Nanobody substitutions at an interface with TusB

The target is sulfurtransferase complex subunit TusB from a Thorarchaeota archaeon: MKVVLVKVLIWISDECKSLFEVVDGIKKSGNEVGLLLVQDGVFQADKGNPCSKGVMKLGVPVYAARPHVQERGLEGRLTPGVSLVDFGDMVDLAMDKYEMIVSL

The starting nanobody, numbered sequentially along its chain, is: QVQLVESGGGLVQAGGSLRLACIASGRTLDFDILAWFRQAPGKEREFVAAIFVLFGATYYGESVKGRFTISRDNAKNTVYLQMNRLKPEDTAVYFCAAVRIVPPGAPLTSRQGFWGQGTQVTVSS

Predicted starting complex, target first:
């Protein structure tokens, strides 16, 4: 029998946080991981932020809350590959695309 | 075990109002996201409104903005959807949804999103 795959969405509100060990551990257990950047966490999608390279190197889907990006003036500064989502999309991610939502 | 129960649906004339309630049985309504969705026959589920507790923010779908209001009453463990100026196109089954965000170390087998069974709203012309 194979281990049941869990789709995990990591909810990130800190603008500079090391995620590698947590994400790597979840992936090695056969689970899927996505990242949702909210509030100050959206600064991790700012291409001028030294921490943003670490986030993109994780090799998982990265989403950022559009209202929070707009409030912080980051629309023209986003790292390529980040998906902007509205609040309705965030609920759909939490309810449909992912099964477990973890804050860090 | 959490079960979300919607109430307040029914038949109403166009231009009327209804107030839907969603109550979590078995524990406090202690969720990080509270939302309403709706689904009309033959259509995909549509986002209606949400409270993001962590942000202190509410958000509405474009088709209901200005007419619907989401709120919660922590003392009653209830989330509400006040629906004003109802139109026939608001006819749908309305679903409550809730999400709990867990800290690191929680069991990865835990399910943290919950749906209610839905309540029918019918708006006649």
């Amino acid at each position: 029998m194979k281990v049941v795959l869990v789709k995990v969405l990591i909810w990130i509100s800190d603008e500079c946080k090391s995620l590698f060990e947590v994400v790597d551990g979840i992936k090695k257990s056969g689970n899927e991981v996505g990242l949702l950047l909210v509030q100050d966490g959206v600064f991790q999608a700012d291409k001028g932020n030294p921490c943003s390279k670490g986030v993109m190197k994780l090799g998982v889907p990265v989403y950022a809350a559009r209202p929070h990006v707009q409030e912080r003036g980051l629309e023209g500064r986003l790292t390529p590959g980040v998906s902007l989502v509205d609040f309705g999309d965030m609920v759909d991610l939490a309810m449909d695309k992912y099964e477990m939502i973890v804050s860090l | 075990q959490v079960q979300l129960v919607e109430s307040g649906g029914g038949l109403v004339q166009a231009g009327g109002s209804l107030r839907l309630a969603c109550i979590a049985s078995g524990r406090t309504l202690d969720f990080d996201i509270l939302a309403w969705f709706r689904q009309a026959p033959g259509k995909e589920r549509e986002f209606v409104a949400a409270i993001f507790v962590l942000f202190g923010a509410t958000y509405y779908g474009e088709s209901v903005k200005g007419r619907f209001t989401i709120s919660r009453d922590n003392a009653k463990n209830t989330v509400y959807l006040q629906m004003n100026r109802l139109k026939p196109e608001d006819t749908a089954v309305y679903f409550c949804a809730a999400v709990r965000i867990v800290p690191p170390g929680a069991p990865l087998t835990s399910r943290q999103g919950f749906w209610g069974q839905g309540t029918q709203v019918t708006v006649s012309s």

The site is largely hydrophobic. The binder's CDR2 aromatics lie around target W11 and F87, while its framework covers the helix carrying G88, V91 and M95, with binder R45 pairing with target D92 and D96. CDR3 runs along the target's M100 to S103 strand. All structures and shifts in binding described here come from computation, with no experiment to confirm them.

1. Y59->F + Q112->W is predicted to destabilize the complex severely. Originally Y59 rests on target F87 and Q112 on target M100. The mutant cannot be placed reliably, so neither substitution can be singled out.

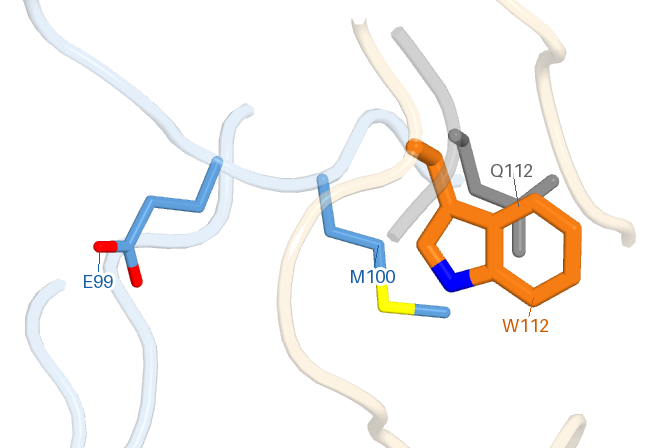
Q112->W beside target E99 and M100, with the old side chain gray, the new one orange and target residues blue. Throughout, dashed lines are the polar contacts of just the one model drawn; the text counts only contacts that most of the models share.

2. With I101->P, predicted affinity falls. This CDR3 isoleucine lies against target W11, I101, V102 and S103, whereas proline keeps no stable contact. Neighboring binder V102 also loses its backbone hydrogen bonds to target I101 and S103, suggesting that proline disrupts both packing and strand pairing.

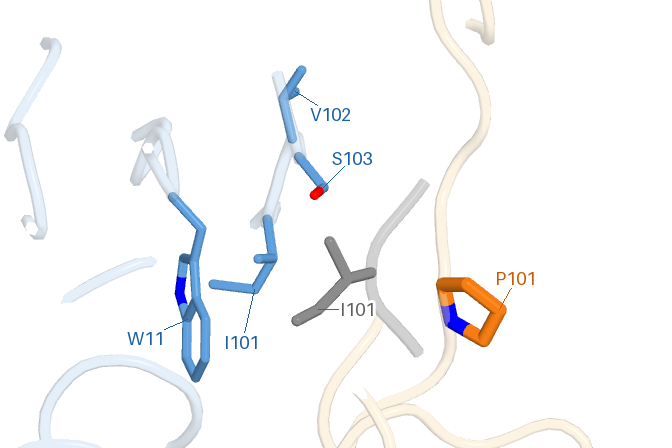
I101->P with target W11, I101, V102 and S103.

3. I33->T + L54->R lowers predicted affinity. Both original residues, in CDR1 and CDR2, sit against target W11. Threonine only grazes that ring and arginine merely brushes target S103, so the likely cost is lost hydrophobic cover on the indole.

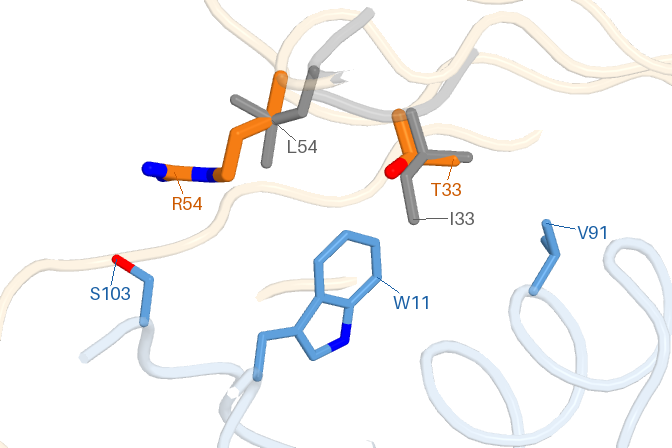
I33->T + L54->R with target W11, V91 and S103.

4. P104->V + R111->K is predicted to stabilize the complex and becomes the running best. Proline contacts only target L104; valine also reaches target V102 and makes a backbone hydrogen bond with target S103. Position 111 stays peripheral, so the gain plausibly comes from the backbone NH that proline lacks, although the substitutions are not separated.

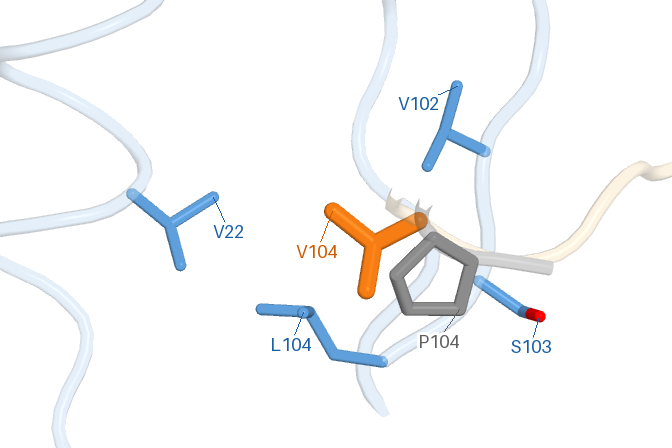
P104->V with target V22, V102, S103 and L104.

5. Predicted affinity falls sharply for Y59->F + P103->I + K111->M. F59 still meets target F87, and the two CDR3 positions have little contact before or after. Binder F37 and R45 let go of target D92, but these modest changes do not readily explain so large a drop.

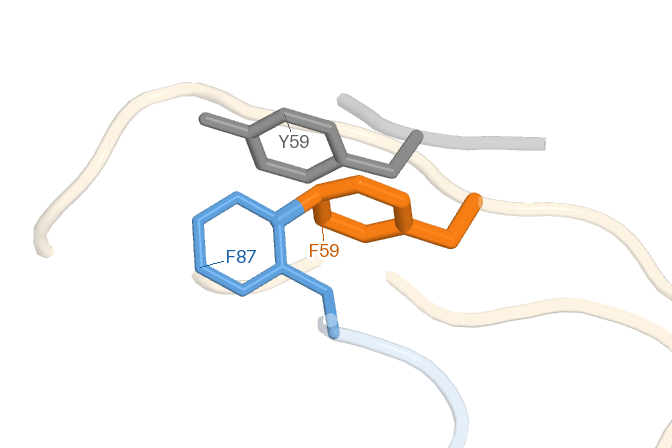
Y59->F beside target F87.

6. I33->R + L108->Y + S110->T is predicted to destabilize the complex greatly. I33 originally covers target W11, while L108 and S110 skim the surface around target M100. A charge near the indole may be unwelcome, but no dependable binding geometry emerges to check this.

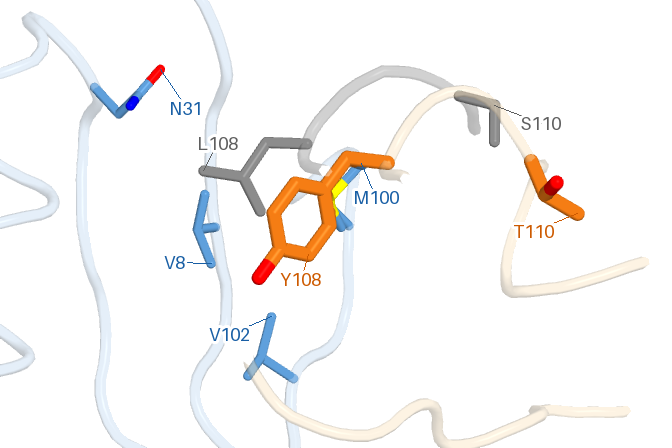
L108->Y + S110->T with target V8, N31, M100 and V102.

7. F55->R + V104->R + S110->N brings a steep fall in predicted affinity. F55 in CDR2 nestles among target W11, V38, Q39, H68 and F87, whereas arginine only brushes Q39. R104 keeps the backbone bond but leaves target V102, and position 110 remains marginal. Vacating the phenylalanine's pocket is probably a major cost.

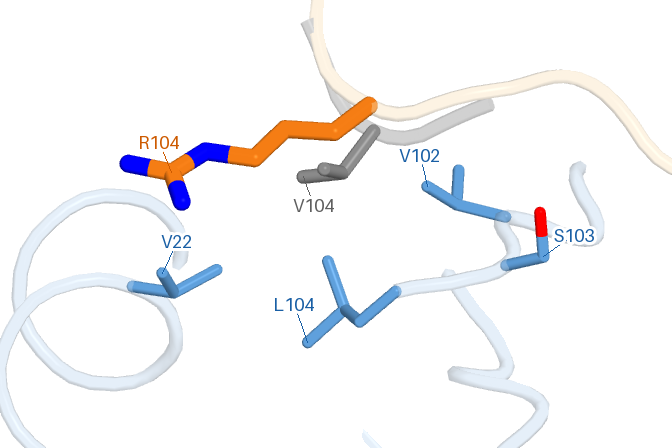
V104->R with target V22, V102, S103 and L104.

8. L54->N + V102->I + L108->F leaves predicted affinity essentially unchanged, and the running best stands. I102 preserves the strand pairing and adds target M100, F108 settles against target E99 and M100, and position 54 still just grazes target W11. Lost packing on the target helix may offset the additions.

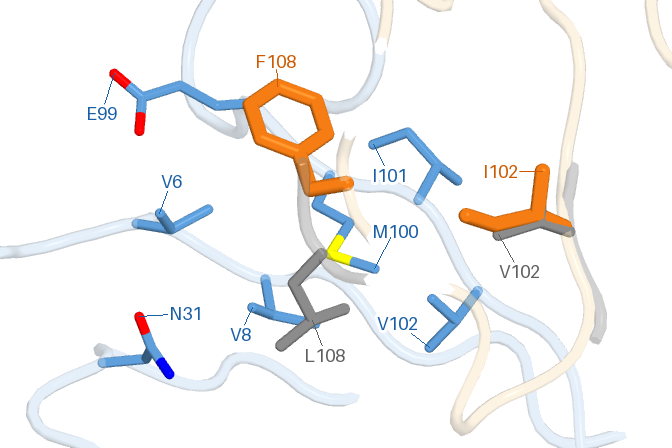
V102->I + L108->F with target residues including E99, M100, I101 and V102.

9. For F114->M, predicted affinity holds level, and the substitution is not kept. Either side chain only skims target M95, so this CDR3 position seems to contribute little directly.

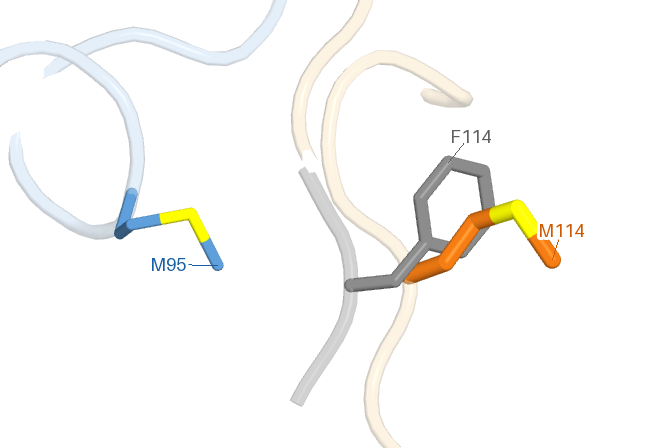
F114->M beside target M95.

10. F55->Y + P107->F is predicted to destabilize the complex. Tyrosine hydrogen-bonds to target W11 and retains V38 and Q39, but gives up packing on target W11, H68 and F87. Position 107 loses its faint touch on target M100. The new hydrogen bond seems a poor exchange for aromatic packing.

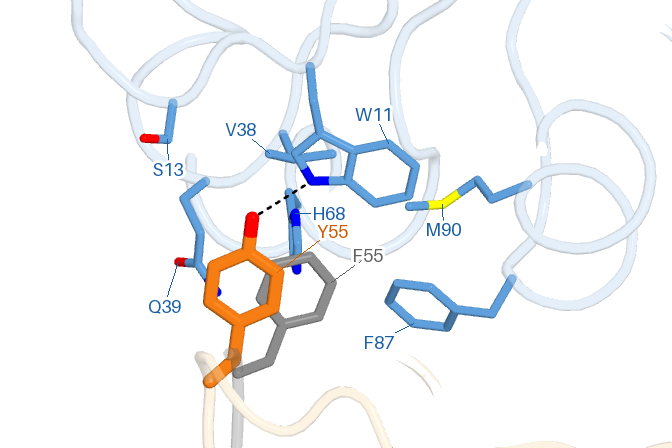
F55->Y with target residues including W11, V38, Q39, H68 and F87.

11. Predicted affinity drops with I33->V + Y59->K + A97->K. Position 33 moves from target W11 to M95, position 59 moves from target F87 to G88 and V91, and K97 hydrogen-bonds to the backbone of target M95. Binder F37 loses the helix and R45 loses target D92, suggesting a less favorable seating overall.

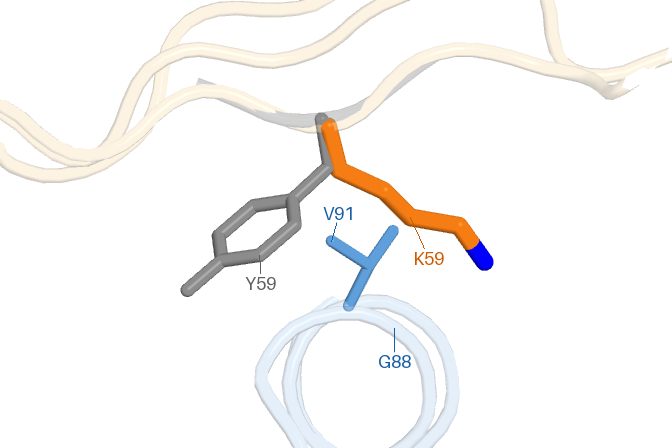
Y59->K with target G88 and V91, the old binder superimposed on the new pose.

12. V99->I + P107->V + F114->R lowers predicted affinity. I99 meets target A94 and M95 just as valine does, V107 drifts off target M100, and R114 still only grazes target M95. The salt bridge from binder R45 to target D92 disappears, but the contacts offer no clear cause.

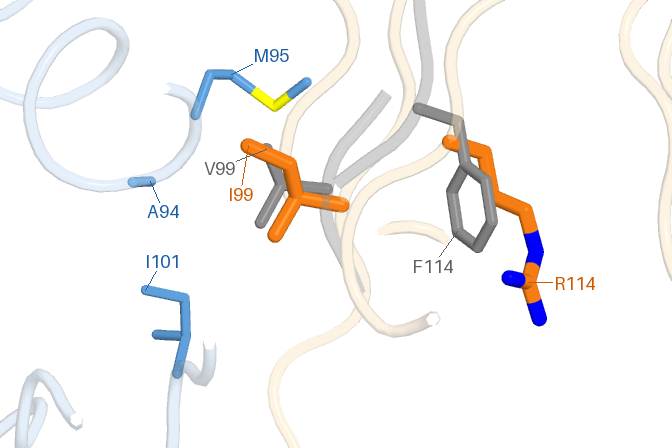
V99->I + F114->R with target A94, M95 and I101.

13. S110->K makes no appreciable difference to predicted affinity and is set aside. Like serine, lysine stays at the fringe of target E99 and M100, forming no salt bridge with the glutamate.

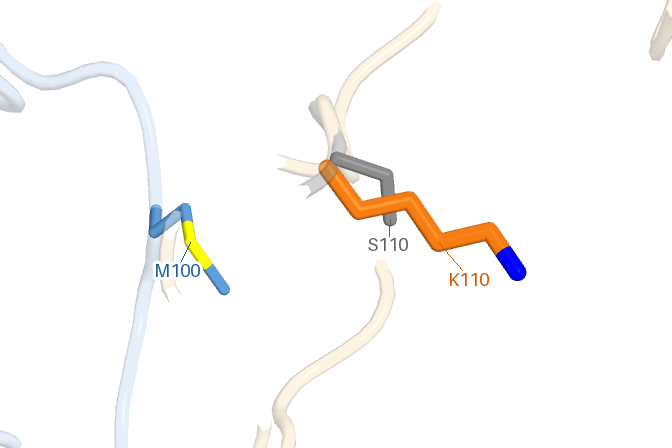
S110->K beside target M100.

14. F55->D + A97->P + F114->Y is predicted to destabilize the complex. Aspartate trades all of the phenylalanine's packing for a hydrogen bond to target Q39, while positions 97 and 114 keep their contacts with target M95. Again the pocket appears to prefer a nonpolar ring, although F55 is never changed alone.

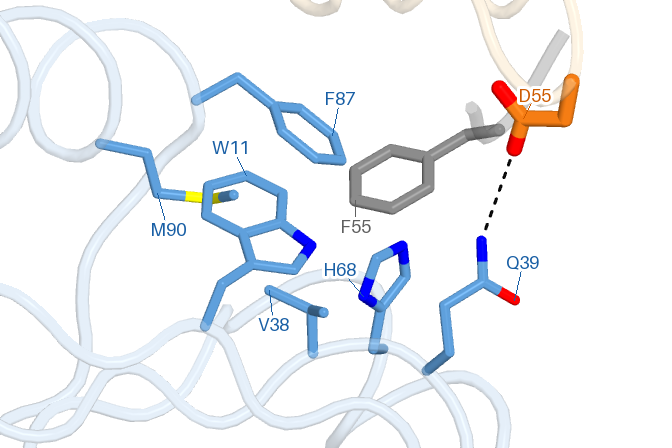
F55->D with target W11, V38, Q39, H68, F87 and M90.

15. With Q112->S, predicted affinity rises, giving a new running best. Glutamine simply rests on target M100. Serine keeps that contact, packs against target I101, hydrogen-bonds to its backbone, and pairs backbone to backbone with target E99. A small polar side chain probably lets CDR3 lie closer to the strand. The gain comes even though binder R45 loses target D92.

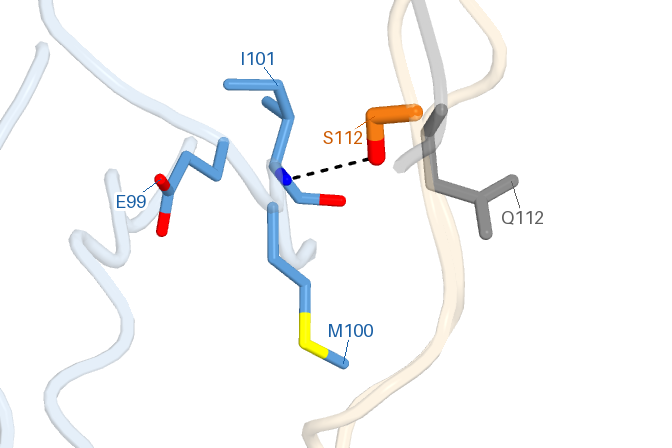
Q112->S with target E99, M100 and I101.

16. L54->Q + V104->T is predicted to be roughly neutral and is not carried forward. Q54 replaces packing on target W11 with a hydrogen bond. T104 bonds to the backbone of target S103 and keeps target L104, but leaves target V102. The polar contacts may roughly compensate for the lost packing.

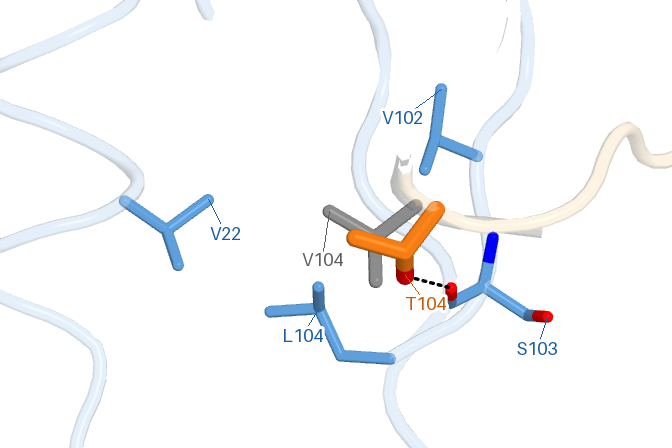
V104->T with target V22, V102, S103 and L104.

17. S112->L sends predicted affinity sharply down. The backbone bond to target E99 survives, but the hydrogen bond to target I101 and the packing on target M100 and I101 vanish. Leucine is bulkier and has no hydroxyl, and either could matter. Binder R45 regains target D92 without rescuing the mutant.

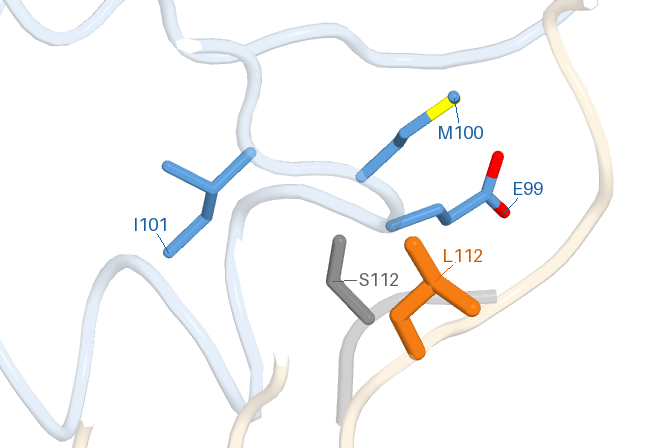
S112->L with target E99, M100 and I101.

18. Predicted affinity falls for A97->V + G113->R. V97 stays on target M95. Where glycine hardly reaches the target, arginine lies along its M95, Y98 and E99 and hydrogen-bonds to the backbone of M95 and Y98. However, binder S112 loses its backbone bond to target E99, so the added bulk may displace the loop.

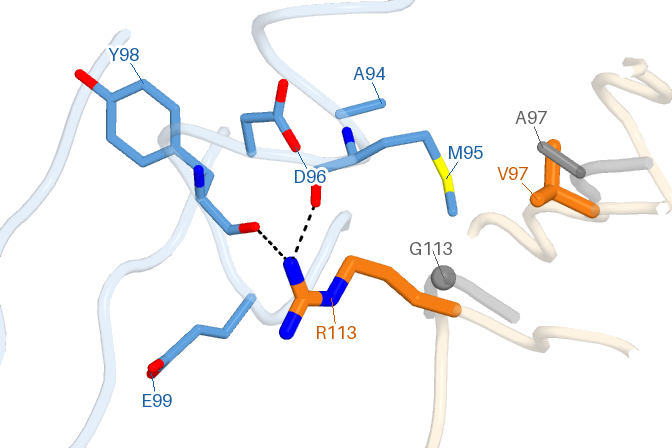
A97->V + G113->R with target A94, M95, D96, Y98 and E99.

19. V102->H + T109->G + K111->R is predicted to stabilize the complex and becomes the running best. H102 keeps the backbone bonds to target I101 and S103 and the packing on target M100, but leaves target V102. G109 comes within grazing distance of target V6 and M100, and the restored R111 stays marginal. Glycine may ease the loop's conformation, but the contacts do not explain the gain.

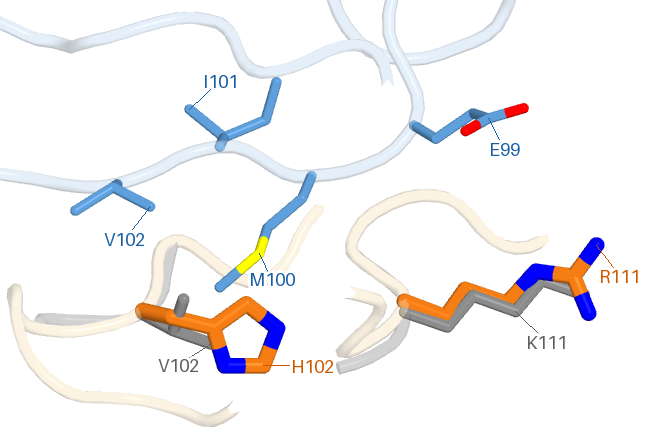
V102->H + K111->R with target E99, M100, I101 and V102.

This mutant is the best overall, with predicted affinity far above that of the start. It carries V102->H + P104->V + T109->G + Q112->S, all in CDR3.

Its sequence is: QVQLVESGGGLVQAGGSLRLACIASGRTLDFDILAWFRQAPGKEREFVAAIFVLFGATYYGESVKGRFTISRDNAKNTVYLQMNRLKPEDTAVYFCAAVRIHPVGAPLGSRSGFWGQGTQVTVSS

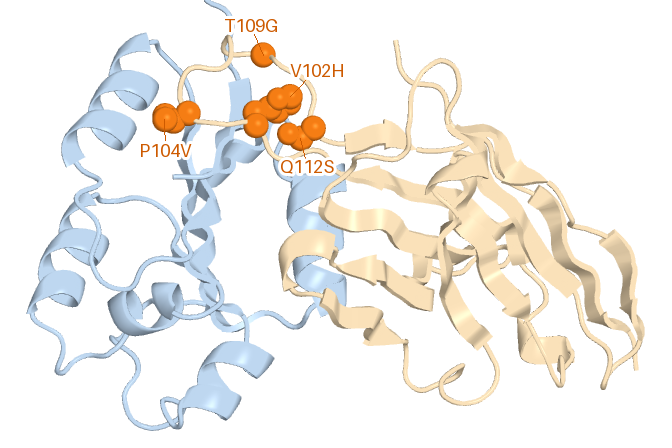
The final complex, with the target pale blue, the binder pale orange and side chains that differ from the start as orange spheres.

For this target, the predictions favor hydrophobic cover combined with backbone pairing. Binder I33 and F55 pack around target W11, with F55 also reaching target H68 and F87. Binder F37, F47, F52, Y59, A97, V99 and W115 cover the helix from target F87 to M95. Along the target's strand, the preferred binder has isoleucine at 101, residues at 102 and 104 whose backbones can hydrogen-bond, and a small polar serine at 112.

The predictions disfavor proline at binder position 101 and leucine at 112. Mutants that replace I33, F55, Y59 or A97, or put arginine at 113, also fare worse, though always with other substitutions present. Binder positions 110 and 114 tolerate the single changes tried, and the salt bridge to target D92 appears dispensable. Extra contacts are no assurance of higher predicted affinity, particularly when they disturb the strand pairing.